# Side-chain swaps in a nanobody against phosphoribosyl-AMP cyclohydrolase

The target is phosphoribosyl-AMP cyclohydrolase from *Thiobacillus denitrificans*.

Target sequence: MSDWLDAVKWDAQGLVPAIAQDAASGEILMVAWMNREALEETARTGRGVYFSRSRHKLWRKGEESGHVQTVSEIRLDCDNDVILLKIEQLGGIACHTGRRSCFFHKLTTDDRGHADWVATEPVLKNPDEIYRR

Starting nanobody, numbered sequentially along the chain: EVQLLESGGGEVQPGGSLRLSCAASGFTISEYITSWYRQAPGKQREWVSTIFEDGLTVYAESVKGRFTISRDNAKNTLYLQMSSLRAEDTAVYYCAKHGAYPDGGSGTLRFRYYWGQGTLVTVKP

The predicted pose of the binder on its target:
Amino acid sequence: MSDWLDAVKWDAQGLVPAIAQDAASGEILMVAWMNREALEETARTGRGVYFSRSRHKLWRKGEESGHVQTVSEIRLDCDNDVILLKIEQLGGIACHTGRRSCFFHKLTTDDRGHADWVATEPVLKNPDEIYRR
Amino acid sequence: EVQLLESGGGEVQPGGSLRLSCAASGFTISEYITSWYRQAPGKQREWVSTIFEDGLTVYAESVKGRFTISRDNAKNTLYLQMSSLRAEDTAVYYCAKHGAYPDGGSGTLRFRYYWGQGTLVTVKP
Repeated sequence: MSDWLDAVKWDAQGLVPAIAQDAASGEILMVAWMNREALEETARTGRGVYFSRSRHKLWRKGEESGHVQTVSEIRLDCDNDVILLKIEQLGGIACHTGRRSCFFHKLTTDDRGHADWVATEPVLKNPDEIYRR
Repeated sequence: EVQLLESGGGEVQPGGSLRLSCAASGFTISEYITSWYRQAPGKQREWVSTIFEDGLTVYAESVKGRFTISRDNAKNTLYLQMSSLRAEDTAVYYCAKHGAYPDGGSGTLRFRYYWGQGTLVTVKP
């Protein structure tokens, strides 16, 4: 029915990765997965909707935490197998760790040449406070 | 055409209350994401609160517990009930509609905010 949904190269599980980028700053905030239904709902509503592989159902971002995403633009990459969402992250926190972005581990080499992943971004809100009811 | 008209602003003492209204026309408010934003002089526009199509409400941390967003679908009107007002709440308040619209092109959807002209809220020092 929807020709534009058919253009997406869904993987063997009917999924495609989706990148959420802050529309104003250009910062990459998170990556998640979409199935066909999630992408259709995102396009229809302008609300960030993903597919949770662990729960096997739609994940309407922020439904539990209040940190909802409003979408200003949807793009498909050159190979048709990655979605880019340009979004406003309401509340400013995209990551379940309480950070603005999920991309906070930086590959860093110490003075001895040992490489490791080092957390670099501030925790803006304690995760215990985000999910505490 | 989409139109949003804010009203209810004014001067108030610290600790006071105001109720802002946003009369919407050209769309049905219950079918779209609608929000309040504010802009203090010399500052960037700041998100305040959002009500979603399904009735979920979310608030900026700075206003949580003091402000309540709501709507009256029969009047096609969005509200912001403000209480315990503080000097830092002084701003022009805007209601906003977010939604998809086709650009008339080859399958690209565009989204944008539609804004009202704003209503000034002044909390006296």

All structures and changes in binding described here come from computation, not experiment.

## 1. H98Y

The binder's His98, in CDR3, lies against the target's Gly46, Thr70 and Val71 and hydrogen-bonds to the Val71 backbone. With tyrosine there, the nanobody is predicted to bind far worse, so the starting design remains the running best.

No reliable pose emerges. Tyrosine is longer than histidine, and probably cannot fit the same space while reproducing that backbone bond.

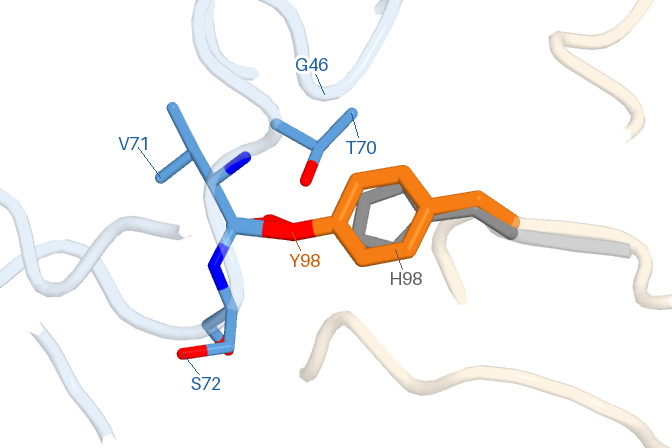
H98Y, with the old side chain in gray, the new one in orange, and target residues Gly46, Thr70, Val71 and Ser72 in blue. Here and below, any dashes link polar atoms that lie close in one sampled model; the description keeps to bonds found in a majority of the models.

## 2. Y113L

Further along CDR3, Tyr113 hydrogen-bonds to the target's Thr70 and Glu88. Swapping it for leucine is expected to hurt badly, and the swap is dropped.

Again the binder cannot be placed with confidence. A leucine side chain forms no hydrogen bonds, which probably makes it a poor partner for this polar patch.

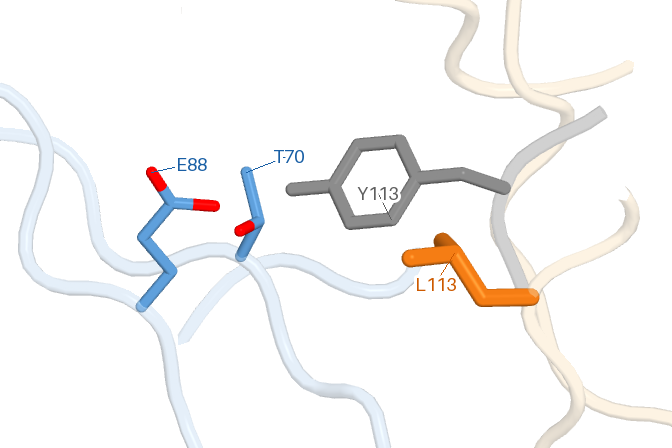
Y113L beside target residues Thr70 and Glu88.

## 3. T57L and P102I

Neither Thr57 in CDR2 nor Pro102 in CDR3 has a lasting contact with the target. With leucine and isoleucine in their places, the modelled interaction gets much stronger, and this design becomes the running best.

The new residues make no consistent contact either. Elsewhere, however, binder Arg110 gains a salt bridge to target Glu73, and the backbone of binder Phe111 hydrogen-bonds to that of target Ser72. Removing a rigid proline may let CDR3 settle against this target strand, although the effects of the two swaps cannot be separated.

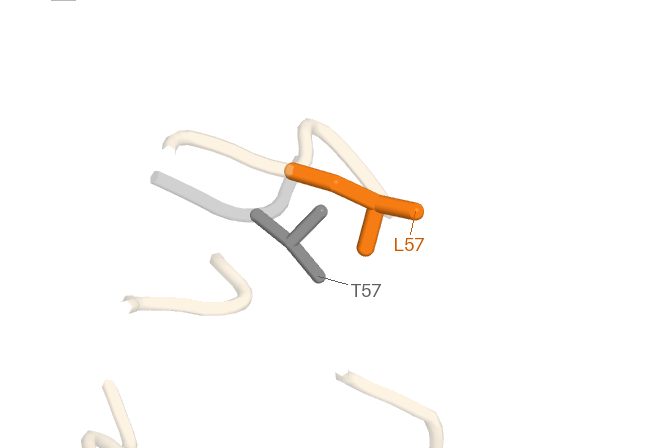
T57L, with no target residue near enough to draw.

## 4. I29V

Ile29, in CDR1, has no regular partner on the target, and valine shortens it by one carbon. The design is predicted to bind slightly better and takes over as the running best.

Val29 also stays out of the interface, so the contacts do not explain this small gain.

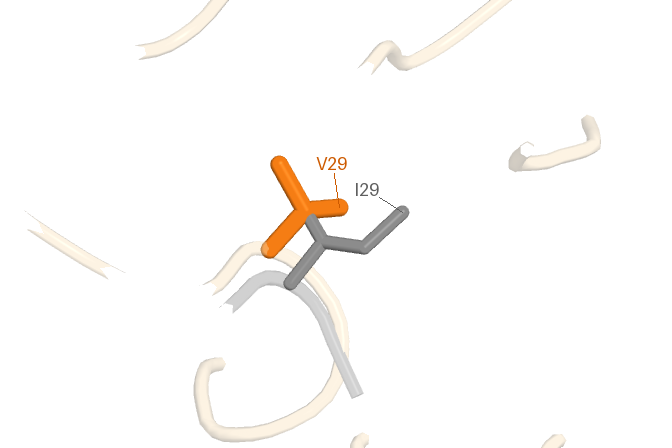
I29V, with no target residue in drawing range.

## 5. I33Q and F52I

In the running best, Ile33 of CDR1 touches the target's Thr70, while Phe52 of CDR2 rests on its Arg47 and Val68. Together the swaps are predicted to be harmless but no help, and neither is kept.

Gln33 hydrogen-bonds to target Arg47 and Thr70, while Ile52 keeps Arg47 and loses Val68. Among other shifts, the salt bridge to Arg47 passes from binder Asp54 to Glu53, and binder Tyr113 loses its bond to Thr70. The gains and losses plausibly cancel: a new hydrogen bond may add little if it displaces an existing one.

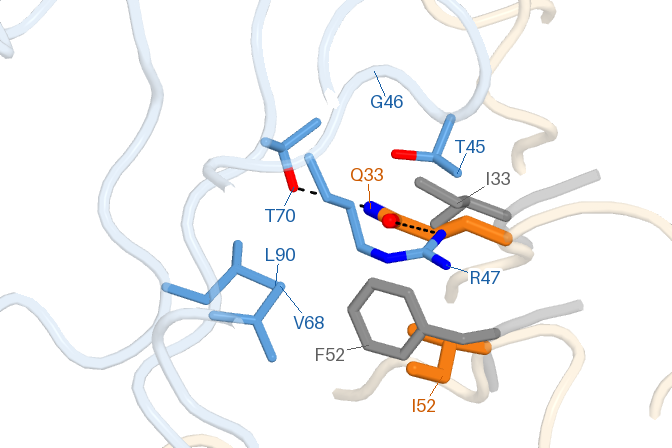
I33Q and F52I with target residues Thr45, Gly46, Arg47, Val68, Thr70 and Leu90.

## 6. L57I and D103E

These conservative swaps alter Leu57 in CDR2 and Asp103 in CDR3, neither of which steadily touches the target. Predicted binding stays about the same, and the running best stands.

The replacements likewise find no partner. The binder's Glu61 gains a salt bridge to target Arg133, its Lys64 leans on the same arginine, and some like-charge pairings disappear. Such charges are probably exposed to water, which would mute their effect.

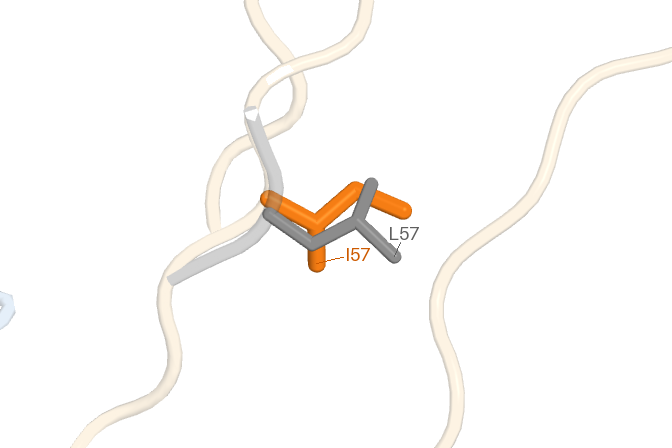
L57I, with no target residue close enough to show.

## 7. I33S and H98S

Serine replaces both the binder's Ile33, which touches target Thr70, and its His98, which sits on target Gly46 and Thr70 and bonds to the Val71 backbone. The modelled interaction gets far weaker, and the design is set aside.

There is no trustworthy pose to inspect. Serine is probably too short to preserve the packing around Thr70 or to reach Val71, though either swap could be responsible.

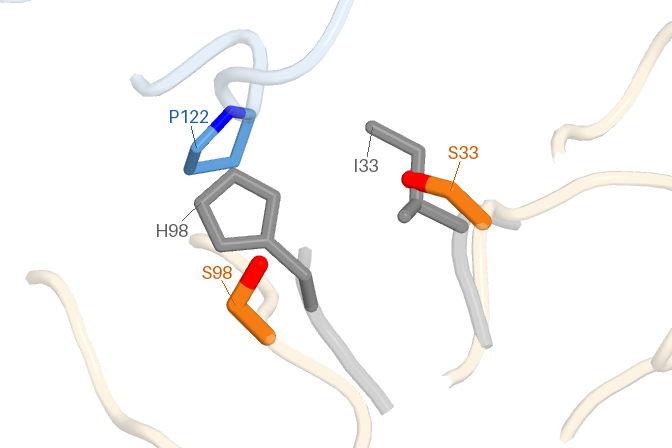
H98S and I33S, with the old binder laid onto the new pose and target residue Pro122 drawn.

## 8. F52W and R110Y

The binder's Phe52 contacts target Arg47 and Val68, and its Arg110 pairs with target Glu73. Putting tryptophan and tyrosine at these positions is predicted to be very harmful, so both are discarded.

The docking is too uncertain to give contacts. Tryptophan may be too bulky for its site, and neutral tyrosine cannot replace a salt bridge. One or both may matter.

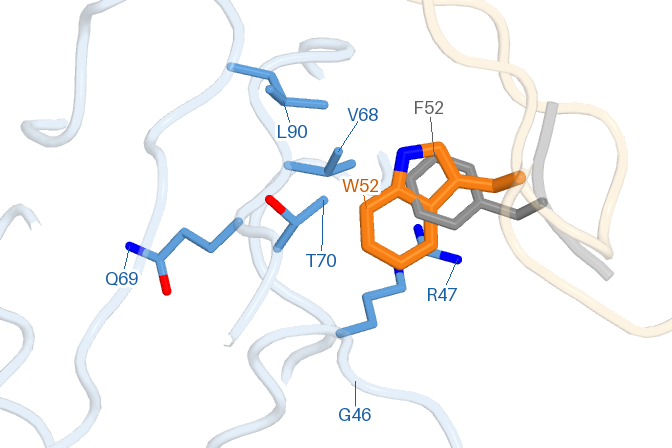
F52W among target residues Gly46, Arg47, Val68, Gln69, Thr70 and Leu90.

## 9. T34M and F52L

Thr34 in CDR1, which lacks a stable target contact, becomes methionine. Binder Phe52, against target Arg47 and Val68, becomes leucine. The pair is expected to help, and both swaps join the running best.

Leu52 keeps the same partners with a smaller side chain, while Met34 makes no lasting contact. Binder Thr50 now meets target Leu90, and binder Asp54 no longer sits near the like charge of target Glu63. Leucine may let CDR2 fit more comfortably, but methionine could also contribute from within the nanobody.

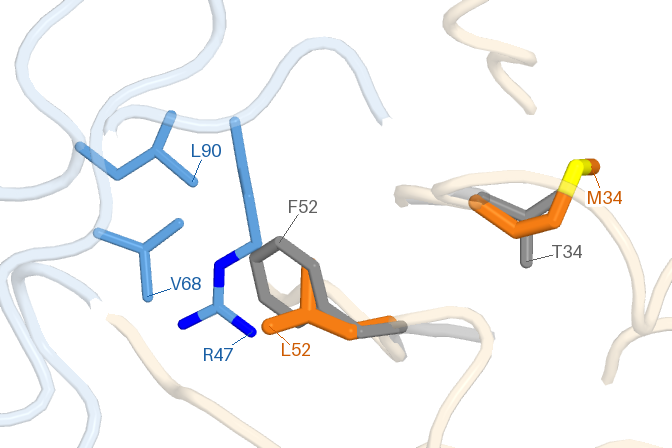
F52L and T34M with target residues Arg47, Val68 and Leu90.

## 10. H98S and L109N

Both swaps fall in CDR3, where His98 holds the target's Gly46, Thr70 and Val71, and Leu109 only grazes its Ala43 and Glu73. This design is predicted to bind far worse and is not carried forward.

Ser98 merely brushes target Thr45, as Asn109 does target Trp4. The binder also loses Arg110's salt bridge and Phe111's backbone bond. This suggests that His98 helps seat the whole loop, although the asparagine may share the blame.

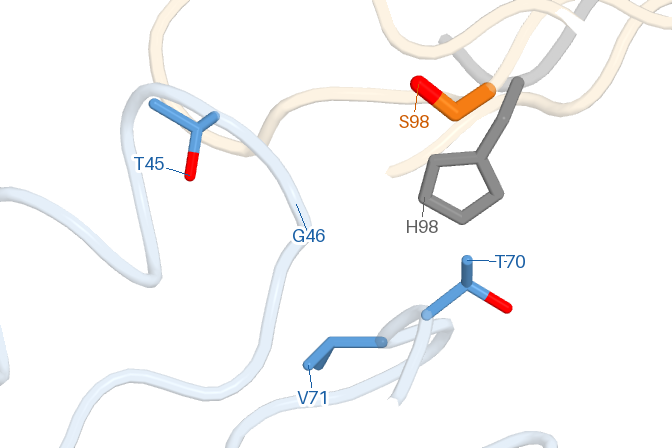
H98S with target residues Thr45, Gly46, Thr70 and Val71.

## 11. L109I and Y113S

The binder's Leu109, at the fringe of target Ala43 and Glu73, becomes isoleucine. Its Tyr113, bonded to target Thr70 and Glu88, becomes serine. The modelled interaction gets weaker, leaving the running best unchanged.

Neither new residue holds on to the target, and binder His98 loses its packing and its backbone bond. Read alongside design 2, this suggests that position 113 needs both reach and a polar tip. Serine has the hydroxyl but lacks the length.

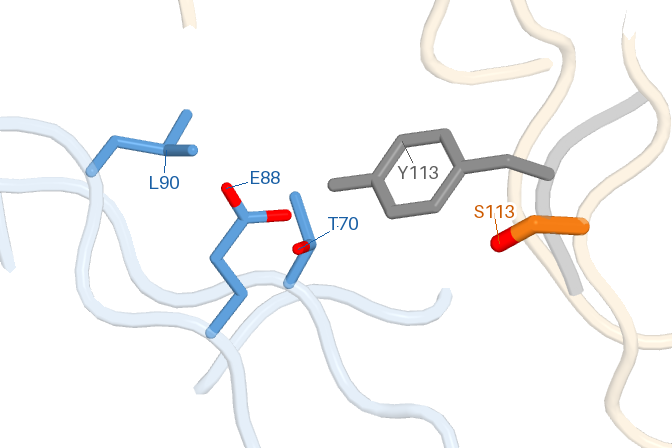
Y113S with target residues Thr70, Glu88 and Leu90.

## 12. L52F and G104P

Binder Leu52, resting on target Arg47 and Val68, reverts to phenylalanine. Gly104 in CDR3, which has no settled contact, becomes proline. The combination is expected to hurt and is not adopted.

Phe52 touches the same residues as leucine did, and Pro104 gains no partner. However, binder Asp54 is again close to target Glu63, and binder Arg110 loses its bridge to target Glu73. This fits a preference for leucine at 52, but proline could equally be straining CDR3.

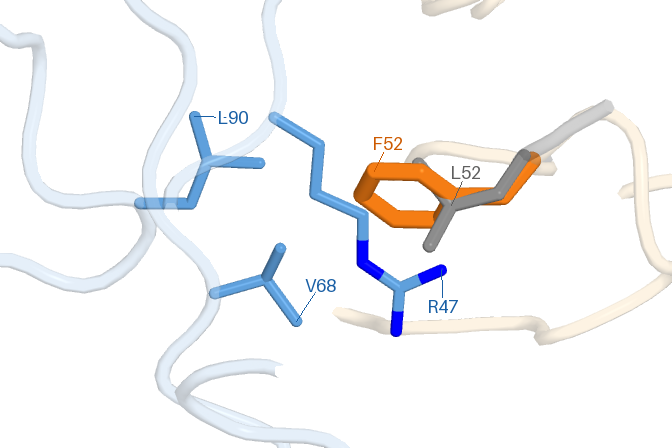
L52F beside target residues Arg47, Val68 and Leu90.

## 13. H98P and R110A

Proline replaces binder His98, the partner of target Gly46, Thr70 and Val71, and alanine replaces binder Arg110, the partner of target Glu73. The swaps are predicted to be severely harmful, and the running best stays.

The binder shifts on the target. Pro98 only skims target Thr45, Ala110 has no steady partner, and binder Ile33, Leu52 and Asp54 each give up a contact. Removing the backbone bond and the salt bridge together probably leaves CDR3 poorly anchored.

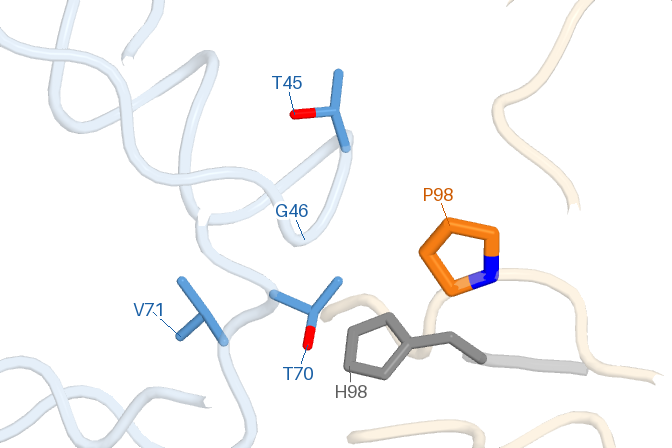
H98P with target residues Thr45, Gly46, Thr70 and Val71.

## 14. F111Y

Phe111 in CDR3 nestles against the target's Ala43, Gly46, Val71 and Ser72, and pairs backbone to backbone with Ser72. Adding a hydroxyl to its ring is predicted to be slightly helpful, and the swap is kept.

Tyr111 retains those contacts, reaches target Ile74 and hydrogen-bonds to the Ala43 backbone. Meanwhile, binder Tyr113 loses its bond to target Glu88, which may be why the gain is small.

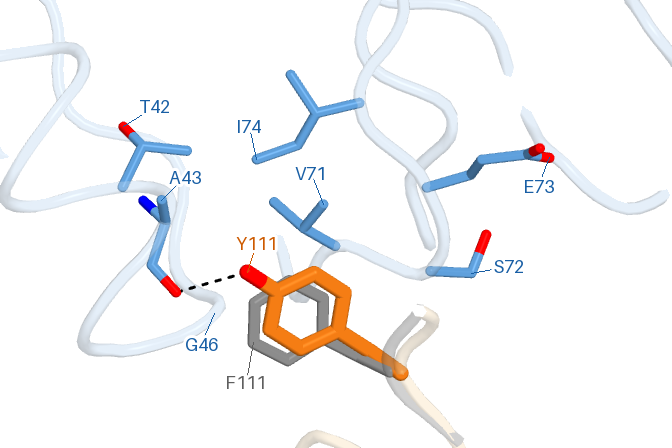
F111Y with target residues Thr42, Ala43, Gly46, Val71, Ser72, Glu73 and Ile74.

## What this target wants from a binder

The best design overall is design 14, which carries I29V, T34M, F52L, T57L, P102I and F111Y. It is predicted to bind far better than the starting nanobody, with a confidently modelled interface.

Final sequence: EVQLLESGGGEVQPGGSLRLSCAASGFTVSEYIMSWYRQAPGKQREWVSTILEDGLLVYAESVKGRFTISRDNAKNTLYLQMSSLRAEDTAVYYCAKHGAYIDGGSGTLRYRYYWGQGTLVTVKP

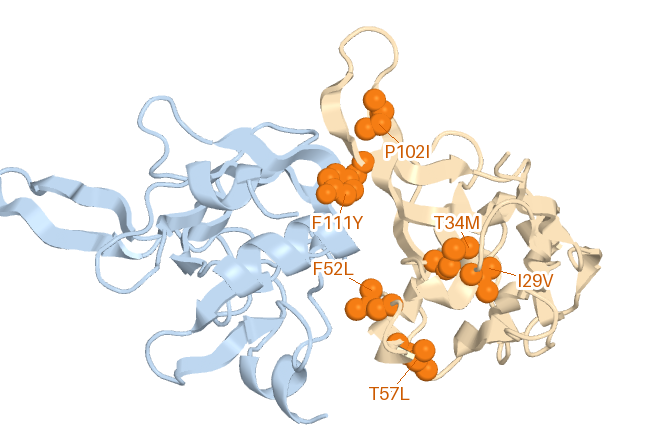
The whole final complex, with the target in pale blue, the binder in pale orange and side chains that differ from the start as orange spheres.

The predictions favor a CDR3 fastened along the target strand from Thr70 to Ile74. That means histidine at 98 to bond to the Val71 backbone, a positive charge at 110 for Glu73, and tyrosine at 113 to reach Thr70. Position 111 suits an aromatic ring, with tyrosine slightly ahead.

Beside this anchor, they favor medium-sized hydrophobic side chains, the binder's Ile33 and Leu52, against target Arg47, Val68 and Thr70, with an acidic residue nearby to pair with Arg47. The framework adds Tyr37 against target Glu88, Trp47 against target Leu90 and Gly91, and Glu61 against target Lys125, although no swap tests these. Positions outside the interface also deserve attention, since the largest predicted gain comes from changing 57 and 102 together.

The predictions argue against replacing His98 or Tyr113, as every design that does so fares worse. Removing Arg110's charge, putting tryptophan at 52 and putting proline at 104 also look risky, though each appears only alongside another swap.